# A nanobody against a molybdopterin synthase sulfur carrier

The target was the sulfur carrier subunit of molybdopterin synthase from Actinomycetes, a small protein that delivers sulfur during molybdenum cofactor biosynthesis.

Target sequence: MAKVTVRYWAAAKAAAGTAEEPYEAVTLADALDAVRERHPGELTRVLRRCSFLVDSDPVGTRAHETVRLADGGTVEVLPPFAGG

The site lay across several strands of the target and the adjoining loops. It offered two aromatic side chains, Trp9 on a strand and Phe81 in the C-terminal tail, along with the aliphatic Leu53 and Leu78. Its polar residues included Ser51, the basic Arg7 and Lys13, and the acidic Glu20 and Asp55.

Starting nanobody (VHH) sequence: QVQLVESGGGLVQAGGSLRLSCAASGRISSNTALAWFRRAPGKEREFVAAIMPADGSTYYTDSVKGRFTISRDHAKNTVSLQMNSLRPEDTAVYYCAAIWLSRETGTLQMSWGQGTRVTVSA

Residues are numbered sequentially along each chain, without an antibody numbering scheme. All structures and binding effects described here were computed rather than measured, and they may be mistaken. Each step made one or more substitutions in the template, meaning the best design up to that point.

## The binder loops around target Trp9 and Phe81

Step 1 introduced A33I in CDR1, and the variant ranked about level with the template. Binder Ala33 had rested against target Phe81, and isoleucine kept that contact while also reaching Trp9. There appeared to be room for a branched hydrocarbon, but the added contact brought no evident benefit, so alanine stayed.

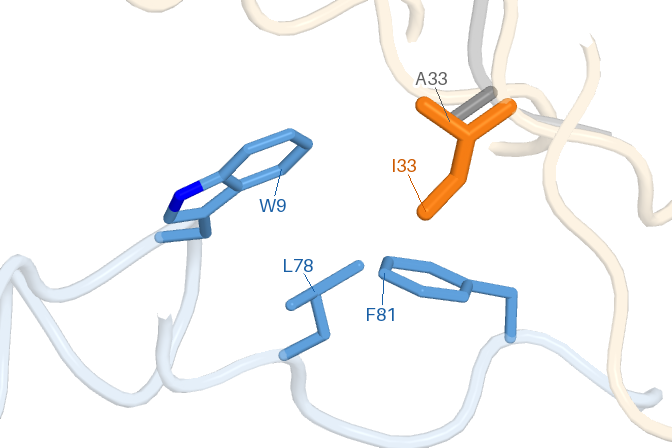
A33I is shown with target Trp9, Leu78 and Phe81, with the old side chain in gray, the new one in orange and the target's residues in blue. In every panel, a dashed line is a polar contact in that particular model; a bond that most other predictions lack is treated as absent in the text.

In step 2, the CDR3 substitution I99K gave a poorer predicted binder. Binder Ile99 had packed against both Trp9 and Phe81 of the target, whereas the lysine variant could not be placed with confidence. A likely reason was the cost of stripping water from a charged amine in such nonpolar surroundings. The template kept Ile99.

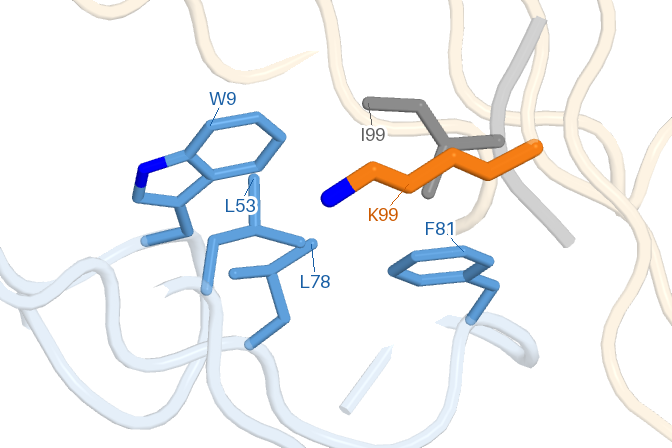
I99K is laid onto the template's pose, beside target Trp9, Leu53, Leu78 and Phe81.

Step 3 paired M52N with T58S in CDR2, and the design scored below the template. Binder Met52 had lain against target Trp9 and Phe81, while Thr58 had made no consistent contact. Trading a flexible, nonpolar thioether for a short polar amide was the more plausible cause. However, the variant had no reliable bound model and the two substitutions were not separated. Neither was kept.

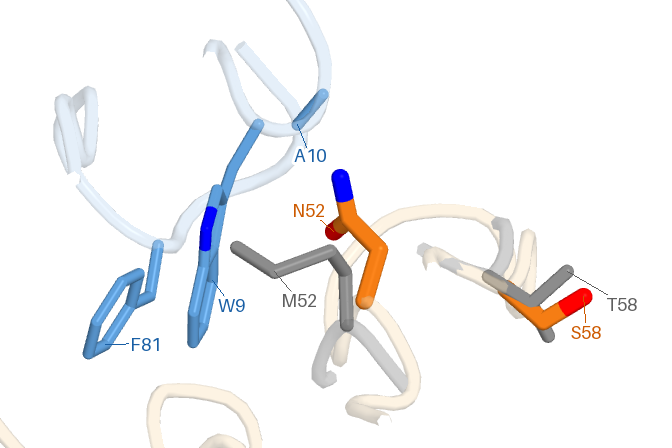
The M52N and T58S variant is superimposed on the template's pose, with target Trp9, Ala10 and Phe81.

Step 4 made I99W, and the predicted effect was negative. Isoleucine's contacts with target Trp9 and Phe81 gave way to an uncertain arrangement, and the variant was dropped. Taken with the lysine result, this suggested that binder position 99 was sensitive to shape as well as polarity, since a broad, rigid indole may not fit where a compact aliphatic group does.

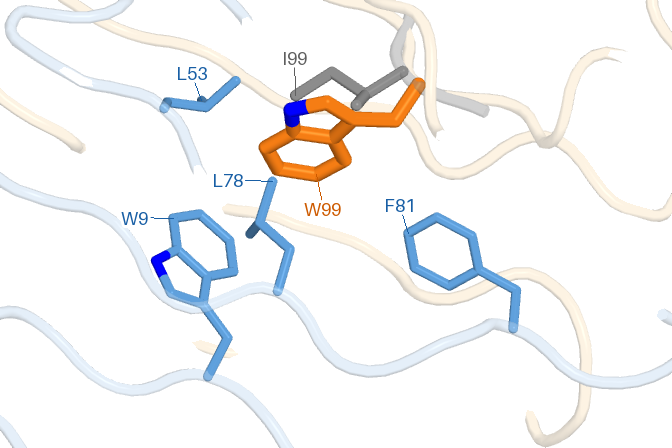
I99W appears among target Trp9, Leu53, Leu78 and Phe81.

Step 5 combined N31T, Y59G and W100L, one in each CDR, and ranked worse. Binder Tyr59 had packed against target Trp9, whereas Asn31 had only grazed Phe81 and Ala82, and Trp100 had only grazed Phe81. Glycine removed the most substantial of these contacts and may also have loosened CDR2. With no dependable structure for the variant, the loss could not be assigned to one substitution, and all three were discarded.

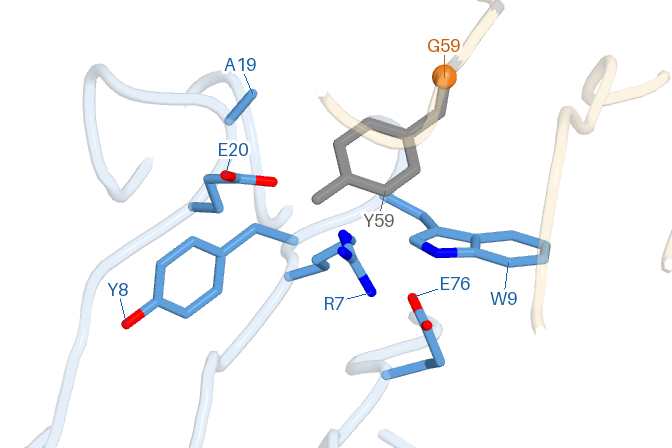
Y59G is overlaid on the template's pose, near target residues including Arg7, Trp9 and Glu20.

In step 6, S30A in CDR1 left the ranking essentially unchanged. Neither serine nor alanine held a steady contact with the target, so the hydroxyl probably mattered little to the interface. The template remained the starting design.

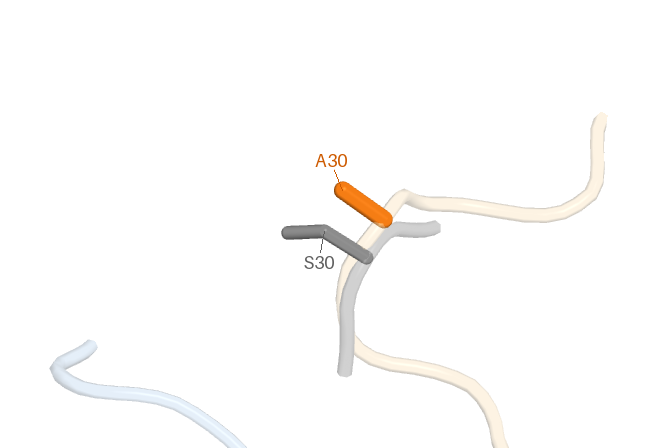
S30A is shown with no target residue near enough to be drawn.

Step 7 tried M52F, which scored about the same as the template and was not adopted. Phenylalanine could in principle offer target Trp9 and Phe81 a nonpolar surface, as methionine had. That would fit the contrast with the asparagine variant, although the new complex was too uncertain to confirm any such packing.

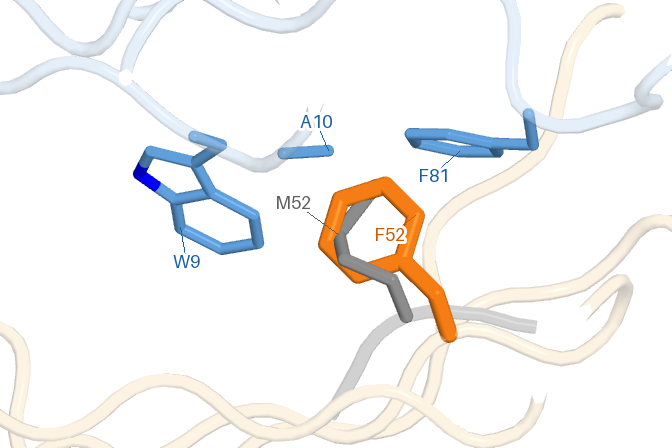
M52F is drawn beside target Trp9, Ala10 and Phe81.

## CDR3, the target's Ser51 strand and its tail

Step 8 brought together S30L in CDR1 and M110F in CDR3, for a predicted loss. Binder Ser30 had made no lasting contact, while Met110 had leaned on target Leu53 and Pro58. A stiff ring may have been harder to accommodate there than a pliable chain. The variant's placement was unresolved, however, and Leu30 could also have contributed. Both substitutions were left behind.

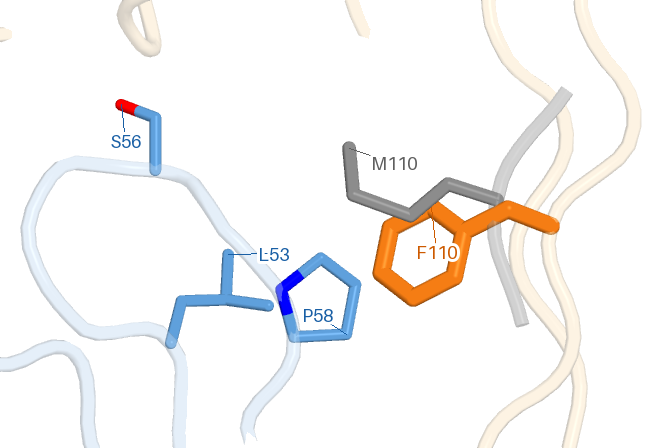
M110F is shown with target Leu53, Ser56 and Pro58.

Step 9 placed L101Y in CDR3, and the design ranked better. Binder Leu101 had scarcely reached target Ser51. Tyrosine packed against Ser51 and Pro80, and it formed hydrogen bonds to Ser51 and to the backbone of Leu78. A ring tipped with a hydroxyl seemed well matched to this mixture of proline surface and polar groups. The variant became the template.

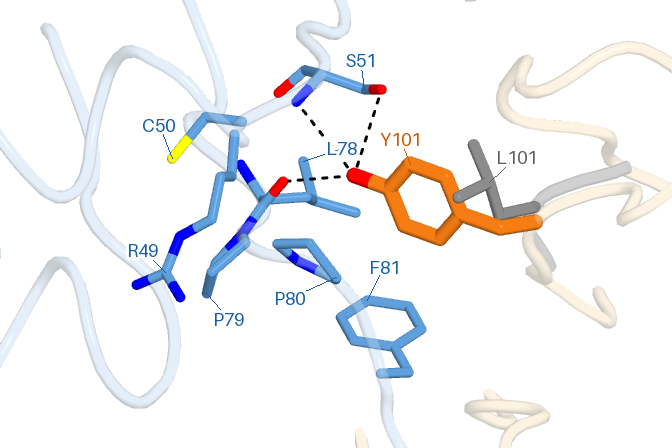
L101Y is seen with target residues including Ser51, Leu78, Pro79 and Pro80.

Step 10 changed the same position with Y101M, and the predicted effect was neutral. Methionine gave up the tyrosine's hydrogen bonds and its packing against target Pro80, retaining only a glancing contact with Ser51, much as leucine had. The contacts therefore did not explain the result, which cautioned against crediting the previous gain to hydrogen bonds alone. Tyr101 was retained.

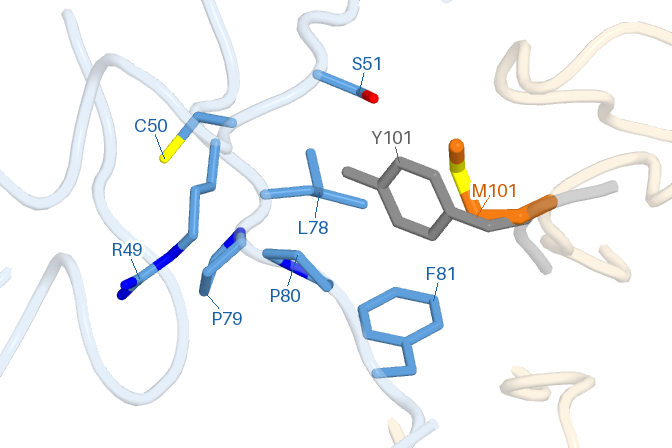
Y101M is displayed near target Ser51 and the stretch from Leu78 to Phe81.

In step 11, N31F in CDR1 scored below the template. Binder Asn31 had by then settled against target Ala82, and the phenylalanine variant yielded no trustworthy bound arrangement. A large nonpolar ring may have been a poor match for the target's tail, where small residues leave polar backbone exposed. Asparagine stayed.

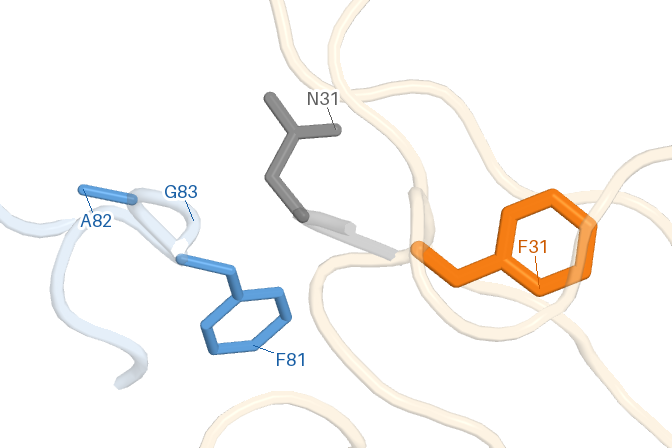
N31F is laid onto the template's pose, next to target Phe81, Ala82 and Gly83.

Step 12 joined Y59M in CDR2 with L108H in CDR3 and produced a better predicted binder. In the template, binder Tyr59 had packed against target Trp9, Ala10 and Lys13, with a hydrogen bond to the Ala10 backbone. Methionine instead lay against Arg7 and Trp9. Binder Leu108 had made only packing contacts, with target Ser51 and Leu53. Histidine packed against Leu78, Pro79 and Phe81 and formed hydrogen bonds with Ser51, including a backbone one, and with the backbone of Pro79.

The neighbors adjusted too: binder Thr107 gained contact with target Ser51, while Tyr101 lost both its hydrogen bond and its packing there. An imidazole can present a flat face to nonpolar groups while hydrogen bonding through its edge, which made His108 an attractive explanation. Neither substitution was tested alone, though, and both passed into the new template.

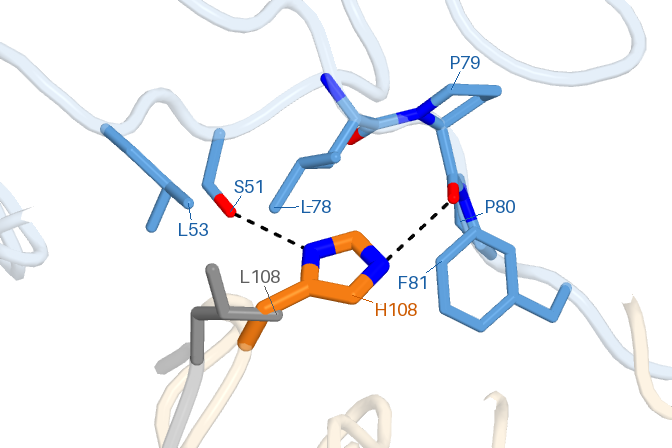
L108H is shown among target Ser51, Leu53, Leu78, Pro79, Pro80 and Phe81.

## CDR2 and CDR3 across the target's strands

Step 13 combined A50V in CDR2 with Y101I in CDR3, and the design ranked far worse. Binder Ala50 had sat against target Trp9, and Tyr101 against Pro80. Valine may have crowded the indole, or the β-branched isoleucine may have disturbed CDR3. Loss of the tyrosine ring alone seemed a weaker explanation, because methionine had been tolerated there in an earlier template. No reliable complex was available to settle the matter, and the pair was rejected.

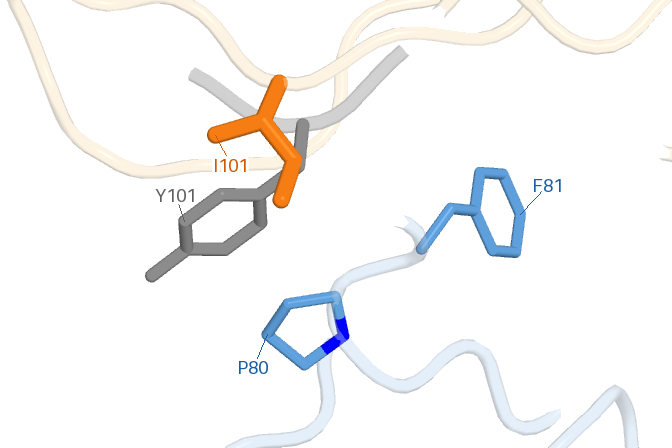
Y101I is superimposed on the template's pose, with target Pro80 and Phe81.

Step 14 made N31I and M52S, with a large predicted loss. Binder Asn31 had lightly brushed target Phe81 and Ala82, and Met52 had packed against Trp9. Serine was probably too short and polar to replace that packing, echoing the asparagine of step 3. Yet a nonpolar replacement at position 31 had already ranked worse by itself, so either substitution could have mattered. The variant's binding geometry was uncertain, and the template stood.

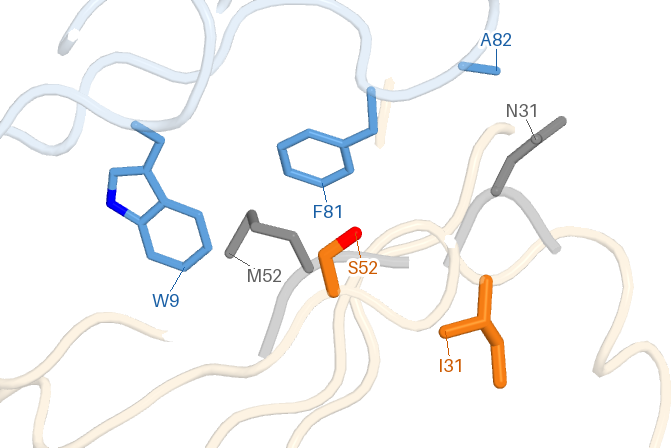
The N31I and M52S variant is overlaid on the template's pose, beside target Trp9, Phe81 and Ala82.

Step 15 introduced M59D in CDR2 with I99L and W100T in CDR3, and it scored above the template. Binder Met59 had packed against target Arg7 and Trp9. Aspartate formed salt bridges with Arg7 and Lys13 and also packed against the lysine, placing a negative charge by two positive ones. At binder position 99, leucine preserved the contact with target Trp9 and exchanged Phe81 for Leu78, remaining aliphatic and similar in size, unlike lysine or tryptophan.

Binder position 100 had no steady contact before or after. Charge pairing was the most conspicuous new chemistry, but its share of the gain could not be isolated. All three substitutions were carried forward.

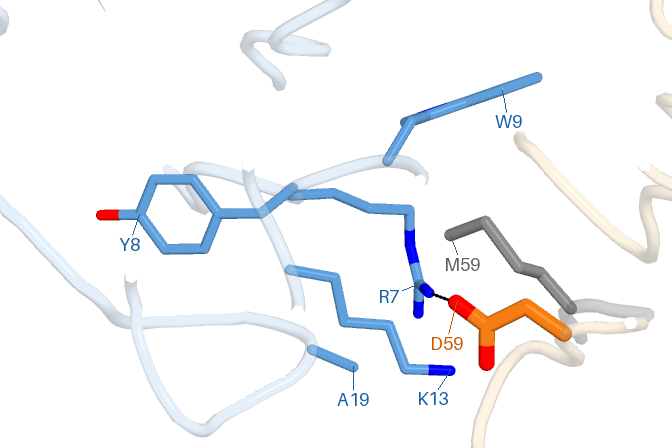
M59D is drawn with target residues including Arg7, Trp9 and Lys13.

Step 16 made M110A in CDR3, and the predicted effect was positive. Binder Met110 had touched target Leu53 and Pro58, whereas alanine touched only Pro58. Binder Leu99 moved its contact from target Leu78 to Leu53, and framework Phe37 lost its contact with target Ser56. The smaller side chain may have relieved crowding and let Leu99 settle against the strand, a reading consistent with the loss in the variant containing Phe110. Alanine was kept.

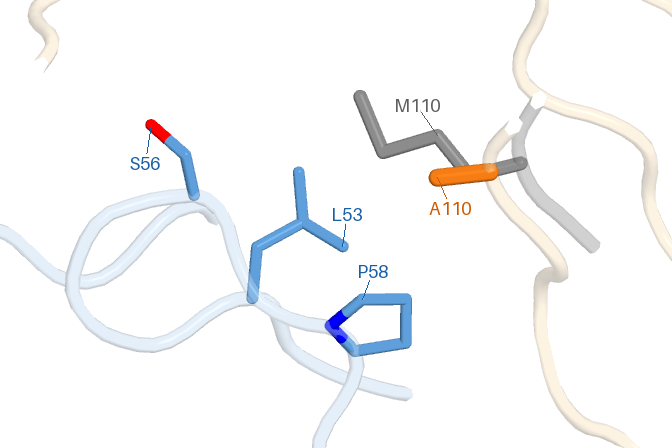
M110A appears beside target Leu53, Ser56 and Pro58.

## The interface as a whole

The design from step 16 was the best overall. It carried Y59D, I99L, W100T, L101Y, L108H and M110A, ranked far better than the starting nanobody, and had a confidently modelled interface.

Final sequence: QVQLVESGGGLVQAGGSLRLSCAASGRISSNTALAWFRRAPGKEREFVAAIMPADGSTDYTDSVKGRFTISRDHAKNTVSLQMNSLRPEDTAVYYCAALTYSRETGTHQASWGQGTRVTVSA

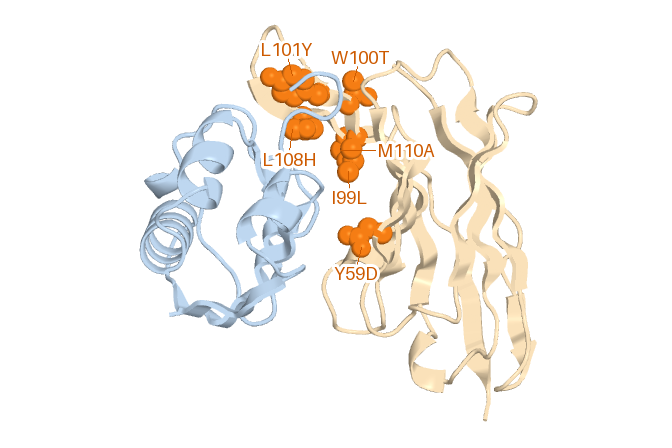
The whole final complex is shown with the target in pale blue, the binder in pale orange and the side chains that differ from the start as orange spheres.

The predictions favored close nonpolar cover for the target's two aromatic residues. Binder Phe47, Ala50 and Leu99 met Trp9, while Ala33, Met52 and Pro53 met Phe81. A medium aliphatic side chain suited binder position 99, methionine or phenylalanine served at 52, and alanine was preferred at 110, next to target Pro58.

Around that core, the favored designs matched the target's polar groups. Aspartate at binder position 59 faced Arg7 and Lys13, and histidine at 108 hydrogen bonded to Ser51 and the Pro79 backbone, though each arrived with other substitutions. Tyrosine at 101 improved on leucine, with methionine about as good. Binder Glu44 and Asp62 remained near the like-charged target Asp55 and Glu20, and the cost of those pairings was untested.

The predictions disfavored a positive charge or a bulky ring at binder position 99, and phenylalanine in place of Asn31. On the weaker evidence of combined substitutions, they also argued against short polar residues at 52, glycine at 59, a ring at 110, and β-branched side chains at 50 and 101 together.